# Fitting a nanobody to a lipoyl-binding domain

The target is the lipoyl-binding domain of the dihydrolipoyllysine-residue acetyltransferase component of the bovine pyruvate dehydrogenase complex.

Target sequence: HMQVLLPALSPTMTMGTVQRWEKKVGEKLNEGDLLAEIETDKATIGFEVQEEGYLAKILIPEGTRDVPLGTPLCIIV

Starting nanobody, numbered sequentially like the target: DVQLVESGGGLVQPGGSLRLSCAASGFTFDDYVLGWFRQAPGKEREFIGAISHDGTVKWYAYSEKGRFTISRDNSKNTLYLQMNSLRPEDTAVYYCAADRLIDDGDPSERYWGQGTLVTVSS

In silico complex, binder last:
């Protein structure tokens, strides 16, 4: 299991918005797959896996605003 | 005692490529999420990309559209940014940053390098 945490995605960011999940729970992940889009005050940022795996759980549903830095977003197995 | 030192900046023609490095010391490199930011003259510092402590997850700003690749070599305590298809609007000072995995929510504890200048011009 691996938790993916929300990192600092801008110099002034203390919180971000999970705008959209591109994968569903249980879906196979391949190298380079986009998992989600995070909205910050300046940009939309995608995050990608770099290894094969499965999206085991979404911890922060899409549309959630004001998610603090360091919050676990999902679990990958 | 934490240091991040960027290198690899310089003058490059549009369409060219450049590889930036960020050498780290003074902390346990493998415990940090690392990132690249840039600041063009007269603009705010903006996010380019980040990479998880073991390299298995990457974040990219969509404005880069696949032109930039972030990577890390934990055996050398070094972060890299490969920049391809460079454009004049990529001209900026490029900074690396380090954020501890479990000590977040306090931006004053984030570490920054001093920056390396990249100029993209004919």
């Amino acid at each position: 299991h691996m938790q993916v945490l929300l990192p600092a995605l801008s110099p002034t960011m203390t919180m971000g918005t999970v705008q959209r999940w591109e994968k569903k729970v249980g879906e196979k992940l391949n190298e380079g797959d986009l998992l989600a889009e995070i909205e910050t005050d300046k940009a939309t940022i995608g995050f990608e896996v770099q290894e094969e795996g499965y999206l085991a759980k979404i911890l922060i549903p899409e549309g959630t605003r004001d998610v603090p830095l360091g919050t676990p977003l999902c679990i990958i197995v | 005692d934490v240091q991040l030192v960027e290198s690899g900046g310089g003058l490059v023609q549009p369409g060219g490529s450049l590889r930036l490095s960020c050498a780290a010391s003074g902390f346990t490199f493998d415990d940090y999420v690392l990132g690249w930011f840039r600041q063009a003259p007269g603009k705010e510092r903006e996010f380019i990309g980040a990479i998880s402590h073991d390299g298995t997850v990457k974040w990219y700003a969509y404005s880069e559209k696949g032109r930039f690749t972030i990577s890390r070599d934990n055996s050398k305590n070094t972060l890299y940014l490969q920049m391809n298809s460079l454009r004049p609007e990529d001209t900026a000072v490029y900074y690396c940053a380090a954020d501890r995995l479990i000590d977040d929510g306090d931006p004053s504890e984030r570490y920054w390098g001093q920056g390396t200048l990249v100029t993209v011009s004919s």

Every structure and binding outcome here is a prediction drawn from a modeled interface, not a measurement.

## The CDR3 loop and the CDR2 strand

Trial 1 makes the substitutions Asp104Phe, Gly105Ser and Arg110Glu in the binder's CDR3. Arg110 hydrogen-bonds to the backbone of target Ser10 and Pro11, Gly105 grazes target Leu69, and Asp104 has no lasting contact. The combination is predicted to be severely damaging, and the starting design remains the baseline. No reliable bound structure emerges. Glutamate cannot donate hydrogen bonds as arginine does, a plausible cause, though the other substitutions may share the blame.

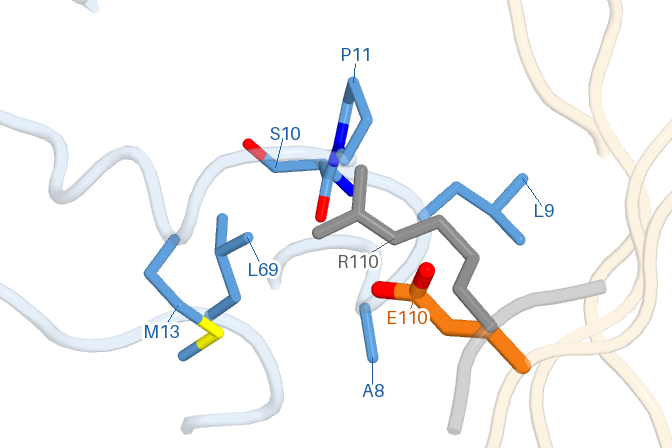
Arg110Glu near target Ser10 and Pro11, with the old side chain gray, the new one orange and target residues blue. These views use one predicted model apiece and draw its polar contacts as dashes; only those that persist from model to model count as bonds in the text.

Trial 2 tries Val57Ile in CDR2, where valine rests against target Val4 and Phe47. The variant is predicted to bind more tightly and becomes the baseline. Isoleucine keeps those partners and also reaches target Met2 and Val49. Its extra carbon probably fills this hydrophobic patch better, while preserving the branched shape that suits a strand.

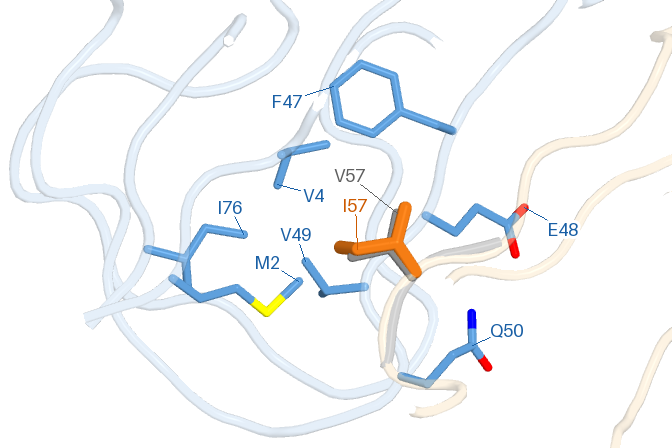
Val57Ile among target Met2, Val4, Phe47 and Val49.

## Around target Leu5, Pro7 and Ala8

Trial 3 combines Val33Phe, Asp54Leu, Asp99Ile and Leu101His. Binder Leu101 lies against target Leu5, while Val33, Asp54 and Asp99 only brush target Pro7, Met2 and Ala8, respectively. The set is predicted to impair binding and is dropped. Phe33 settles on target Pro7 and binder Lys65 gains a salt bridge to target Glu48, but His101 has no stable contact and binder Trp59 loses some packing. The lost hydrophobic contact may outweigh the gains.

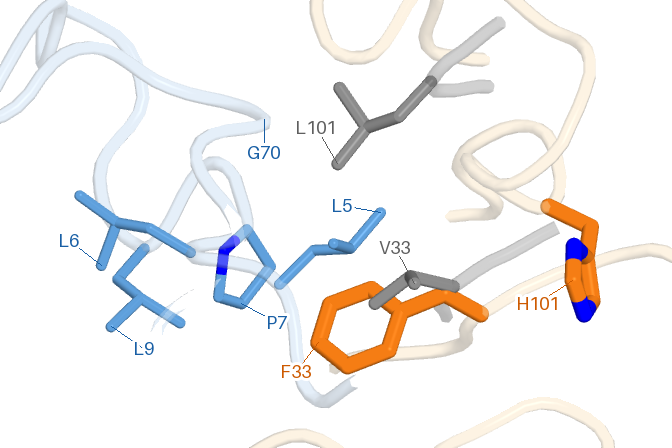
Val33Phe and Leu101His beside target Leu5, Leu6 and Pro7.

Trial 4 introduces Asp99Leu, Pro107Ser and Glu109Tyr. Of the old residues, only Asp99 reaches the target, lightly, at Ala8. The changes are predicted to be harmless but bring no advantage, so the baseline stays. Leu99 meets target Pro7 and Ala8, and Tyr109 leans on that alanine and hydrogen-bonds to its backbone. These added contacts do not explain the flat outcome.

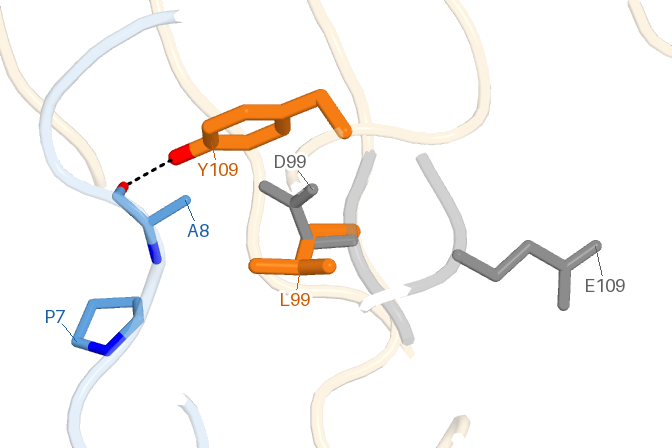
Asp99Leu and Glu109Tyr beside target Pro7 and Ala8.

Trial 5 makes Gly105Ser, Asp106Arg, Ser108Gly and Glu109Tyr, all at CDR3 positions with no persistent hold on the target. This design is superior by the score, and all four substitutions carry forward. Tyr109 again engages target Ala8, Gly108 skims target Ala8 and Leu69, and binder Leu101 spreads onto target Leu6 and Pro7, although Trp59 slips off target Ile45 in this model. The loop may sit better as a whole. Tyr109 cannot take sole credit, since it also appears in the neutral trial 4.

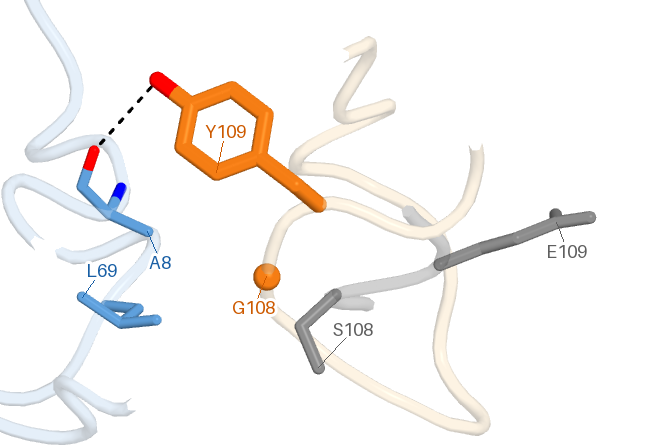
Glu109Tyr and Ser108Gly near target Ala8 and Leu69, with the old binder overlaid on the new pose.

## The edges of CDR2 and CDR3

Trial 6 brings together Thr56Ser, Asp103Ser and Pro107Ser. Thr56 contacts target Met2 and Glu51 and shares a backbone hydrogen bond with target Gln50. Pro107 rests on target Leu69, and Asp103 has no regular partner. The trio is predicted to be advantageous and forms the new baseline. Ser56 retains only the backbone bond, Ser107 lets go of the target, and Ser103 faintly touches target Leu5, Gly70 and Pro72. With packing reduced, the contacts offer no clear reason for the gain.

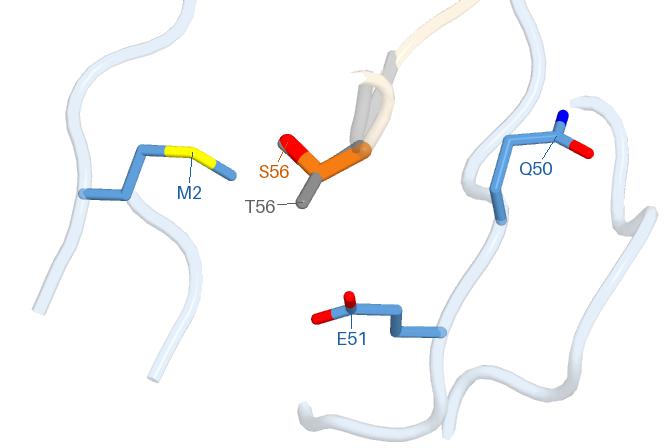
Thr56Ser beside target Met2, Gln50 and Glu51.

Trial 7 tests Leu101Ser, Ile102Thr and Ser103Tyr. Leu101 covers target Leu5, Leu6 and Pro7, whereas the other two make only glancing contact around target Leu5 and Gly70. The variant is predicted to bind more weakly and is set aside. Ser101 scarcely reaches target Leu5 and Tyr103 finds no stable partner, though Thr102 packs against that leucine and binder Ser105 gains hydrogen bonds to the target backbone. Losing the nonpolar bulk of Leu101 is a likely cost.

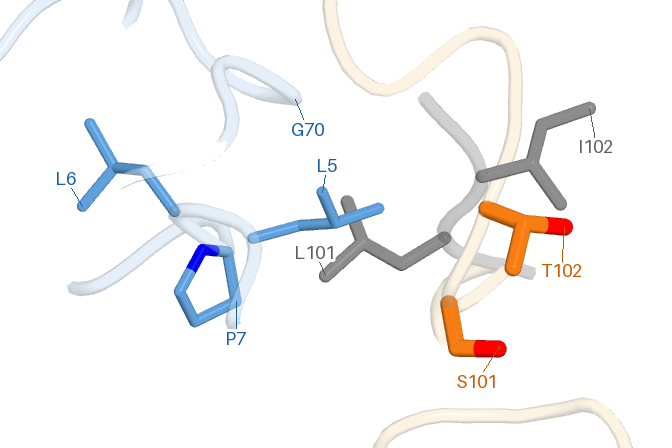
Leu101Ser and Ile102Thr near target Leu5, Leu6, Pro7 and Gly70.

Trial 8 makes Ser56Glu, Leu101Trp, Ile102Ser and Ser103Leu, changing the same CDR3 stretch over target Leu5 to Pro7, plus the residue bonded to target Gln50. The result is far inferior by the score and is not kept. The model cannot place this binder with confidence. Tryptophan might be too bulky at 101, or Glu56 might repel target Glu51, but neither idea is tested alone.

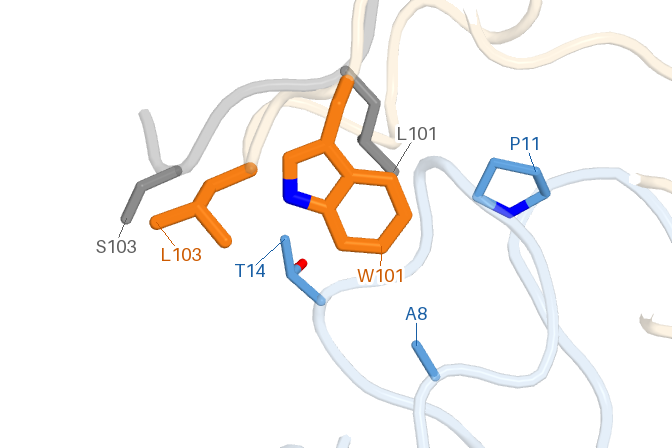
Leu101Trp and Ser103Leu with target Ala8, Pro11 and Thr14, with the old binder overlaid on the new pose.

Trial 9 makes just Ser103Asn, where serine brushes target Leu5, Gly70 and Pro72. It is predicted to be tolerated, with too little difference to replace the baseline. Asparagine hydrogen-bonds to target Gln3 and sits against target Pro72, while binder Trp59 loses target Val4. A hydrogen bond at the rim may do little more than replace one with water.

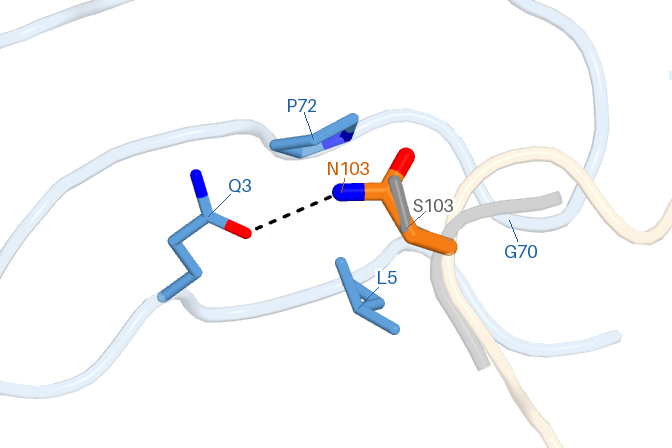
Ser103Asn among target Gln3, Leu5, Gly70 and Pro72.

## Binder position 59 and the surrounding loops

Trial 10 turns to Trp59Phe. The binder's tryptophan spans target Val4, Pro7, Leu9, Ile45 and Phe47. The substitution is predicted to be harmful, so tryptophan stays. Phenylalanine holds only target Pro7 and Phe47, and binder Ile57 and Leu101 also lose some packing. With these neighbors, the smaller ring apparently covers too little of the hydrophobic surface.

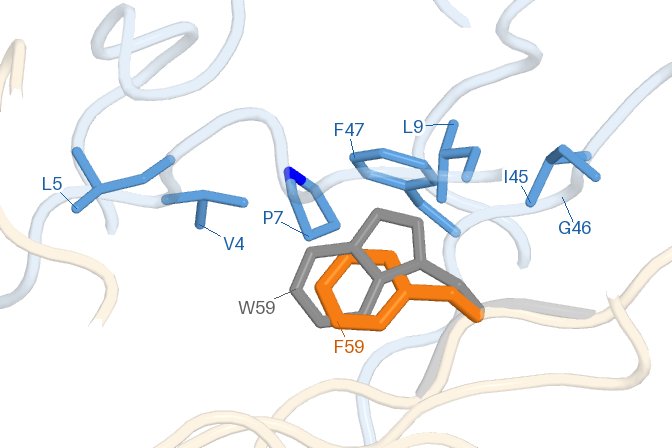
Trp59Phe among target Val4, Pro7, Leu9, Ile45 and Phe47.

Trial 11 pairs Leu34Met and His53Pro with the reversions Ser103Asp and Ser107Pro. Among the old residues, only Ser103 even grazes the target, near Leu5, Gly70 and Pro72. Together they are predicted to impair binding, leaving the baseline unchanged. Pro107 regains target Leu69, while the other three make no lasting contact. The direction agrees with trial 6, but the contacts do not explain it, and an effect of Met34 or Pro53 on loop shape is also possible.

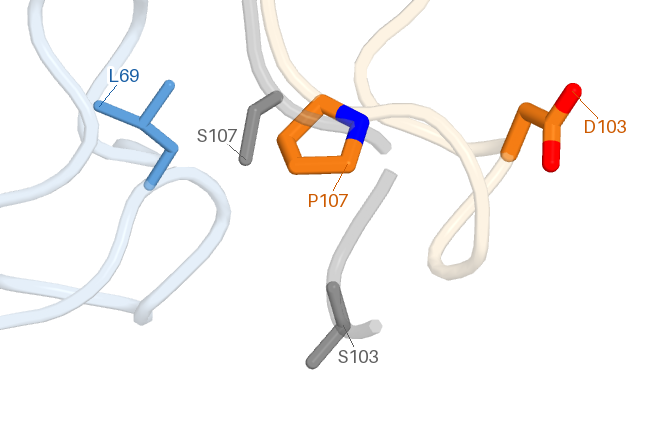
Ser103Asp and Ser107Pro with target Leu69, with the old binder overlaid on the new pose.

Trial 12 applies Asp99Arg, Ile102Thr, Ser103Tyr and Asp104Phe. Asp99 lightly touches target Ala8, Ile102 and Ser103 skim target Leu5 and Gly70, and Asp104 has no fixed partner. The design is predicted to bind far more weakly and is discarded. It has no dependable pose, and such faint original contacts cannot account for the loss. The bulky newcomers may crowd or reshape CDR3.

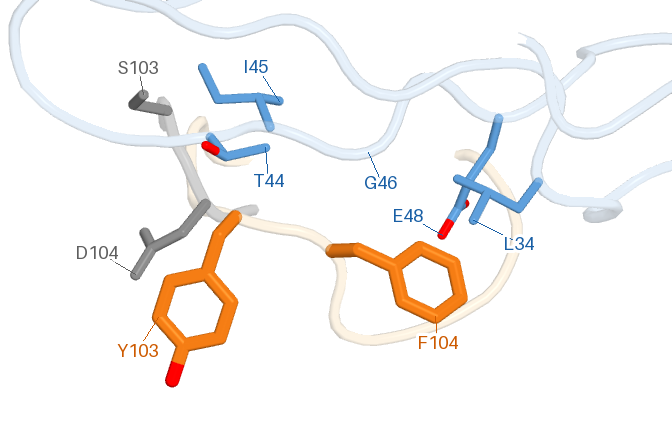
Asp104Phe and Ser103Tyr with target Leu34, Thr44, Ile45 and Glu48, with the old binder overlaid on the new pose.

Trial 13 isolates Asp99Leu, at the fringe of target Ala8. The swap is predicted to be harmless, with no real benefit, and is not adopted. Leucine now rests on target Pro7. As in trial 4, extra nonpolar contact from this position seems to count for little.

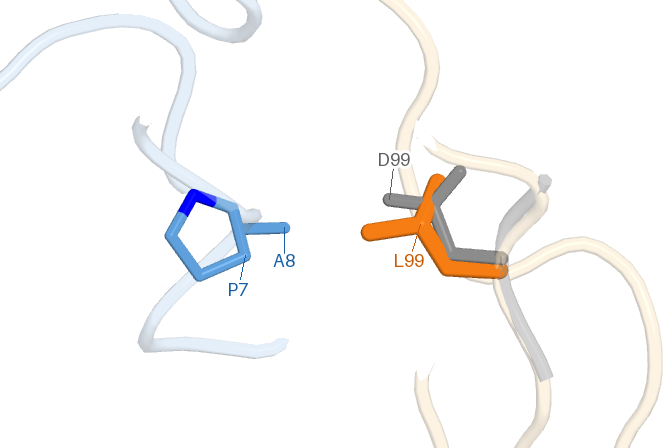
Asp99Leu beside target Pro7 and Ala8.

Trial 14 tries Trp59Val, replacing the ring that lies across target Val4, Pro7, Leu9, Ile45 and Phe47. This single substitution is predicted to be highly damaging, and the baseline stands. No trustworthy complex is modeled. Valine is hydrophobic but much smaller, and it fares worse than phenylalanine, suggesting that the site needs a broad side chain.

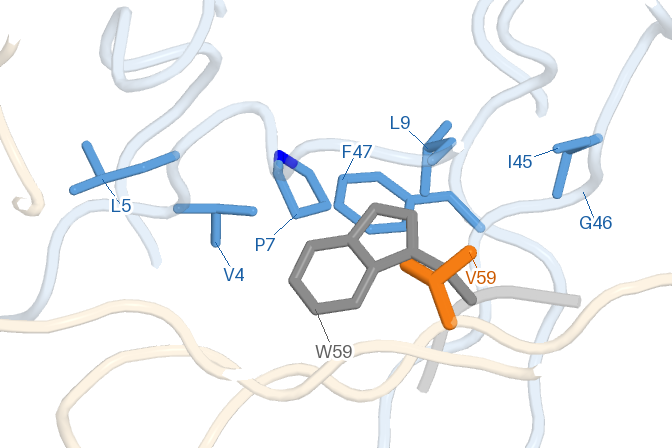
Trp59Val with target Val4, Pro7, Leu9, Ile45 and Phe47.

Trial 15 combines Gly55Gln, Trp59Ala, Leu101Gln and Ser103Thr. Trp59 and Leu101 both press on target Pro7 and its hydrophobic surroundings, while Gly55 brushes target Gln50 and Ser103 the area around target Pro72. By the score this variant is greatly inferior, and it is dropped. Ala59 retains only target Phe47, Gln101 only target Pro7, and binder Ile57 and Arg45 lose packing too. Gln55 and Thr103 add little or no contact. The stripped hydrophobic center is the probable cause.

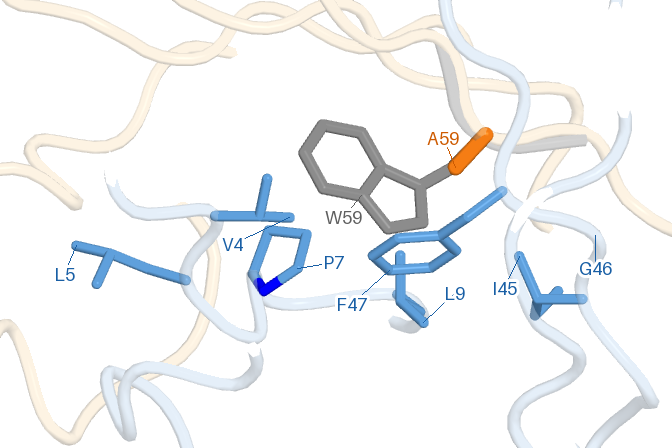
Trp59Ala among target Val4, Pro7, Leu9, Ile45 and Phe47.

Trial 16 makes Ile57Phe, Lys58Tyr, Trp59Phe and Ser103Met. Ile57 and Trp59 share target Val4 and Phe47, Lys58 pairs its backbone with target Glu48, and Ser103 grazes target Leu5 and Pro72. The set is predicted to be tolerated, about level with the baseline, which stays. Phe57 extends to target Ile76, Phe59 contacts target Pro7, Leu9, Ile38, Ile45 and Phe47, and Met103 settles on target Leu5 and Pro72. Tyr58 preserves the backbone bond. Since Trp59Phe alone is predicted to be harmful, something here seems to compensate, perhaps the larger ring at 57.

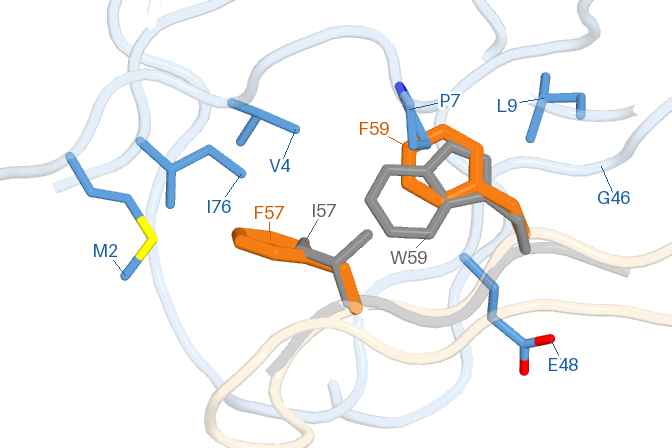
Trp59Phe and Ile57Phe among target Met2, Val4, Pro7, Leu9 and Ile76.

## Binder positions 101 and 102

Trial 17 introduces His53Pro, Leu101Ser and Ile102Thr. Leu101 lies along target Leu5, Leu6 and Pro7, Ile102 just reaches target Leu5 and Gly70, and His53 has no consistent contact. The variant is predicted to bind more weakly and is not retained. Ser101 and Thr102 make only slight contact around target Leu69 and Gly70, with Ser101 also brushing target Leu5. As in trial 7, suspicion falls on removing Leu101.

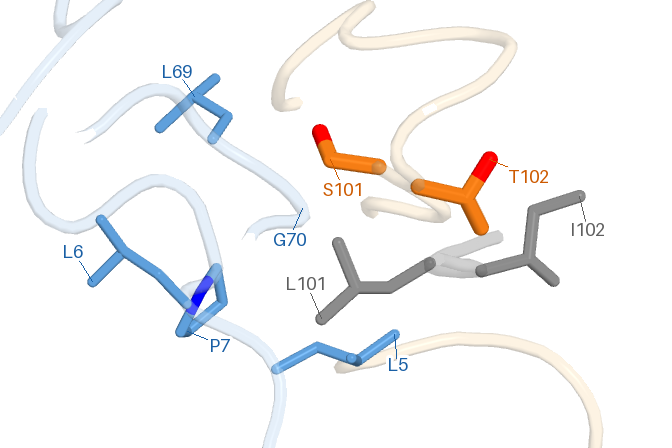
Leu101Ser and Ile102Thr near target Leu5, Pro7, Leu69 and Gly70.

Trial 18 tests Ile102Thr alone, at the margin of target Leu5 and Gly70. It is predicted to be harmless but no better, so isoleucine remains. Threonine makes the same light contacts, although binder Leu101 loses target Leu6. This points toward Leu101Ser as the shared problem in trials 7 and 17, though that substitution is never tested by itself.

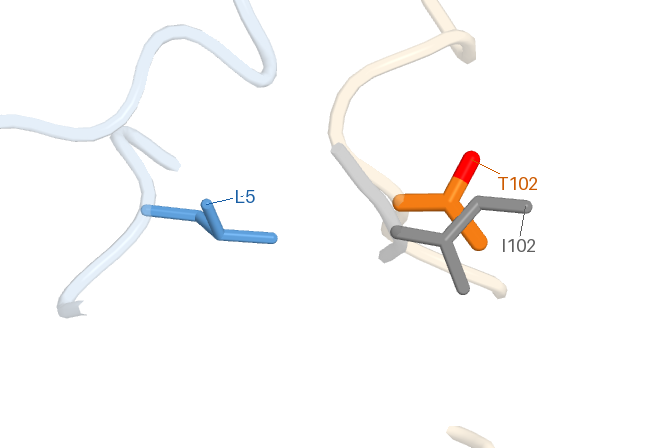
Ile102Thr beside target Leu5.

## The whole interface

The best design is the one from trial 6, carrying Thr56Ser, Val57Ile, Asp103Ser, Gly105Ser, Asp106Arg, Pro107Ser, Ser108Gly and Glu109Tyr. It is predicted to bind far more tightly than the starting nanobody, and its interface is modeled with confidence.

Final sequence: DVQLVESGGGLVQPGGSLRLSCAASGFTFDDYVLGWFRQAPGKEREFIGAISHDGSIKWYAYSEKGRFTISRDNSKNTLYLQMNSLRPEDTAVYYCAADRLISDSRSGYRYWGQGTLVTVSS

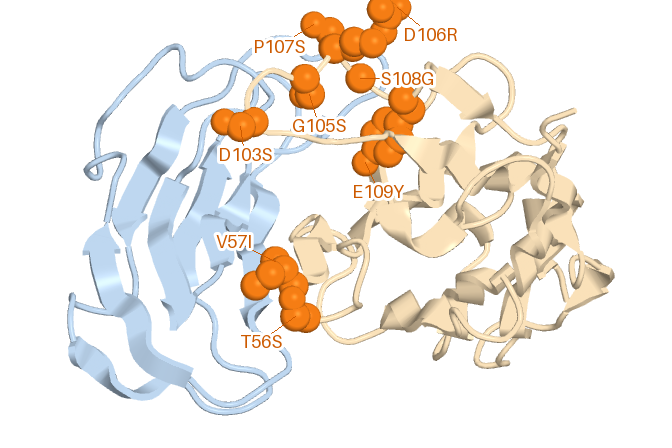
The final complex, with the target pale blue, the binder pale orange and side chains that differ from the start as orange spheres.

The predictions favor a binder that covers the target's hydrophobic face generously. Binder position 59 prefers tryptophan, reaching across target Val4, Pro7, Leu9, Ile45 and Phe47, with phenylalanine tolerated only alongside other changes. Position 57 does better with isoleucine than valine, and position 101 appears to want leucine against target Leu5 to Pro7.

Around this center, binder residues 56, 58, 60 and 62 pair their backbones with target Gln50, Glu48, Gly46 and Thr44, an arrangement that survives some side-chain changes at 56 and 58. The framework adds contacts that no trial tests directly: binder Phe37 and Arg45 on target Pro11, binder Phe47 on target Leu9 and Ile45, and a salt bridge from binder Glu44 to target Lys42. The favored CDR3 is less acidic than the original and sets Tyr109 against target Ala8, although its gains come only from grouped substitutions.

The predictions argue against small side chains at 59 and, less directly, against polar ones at 101, a charge reversal at 110 or several bulky additions to CDR3 at once. Extra peripheral contacts from 99 or 103 bring little predicted benefit on their own.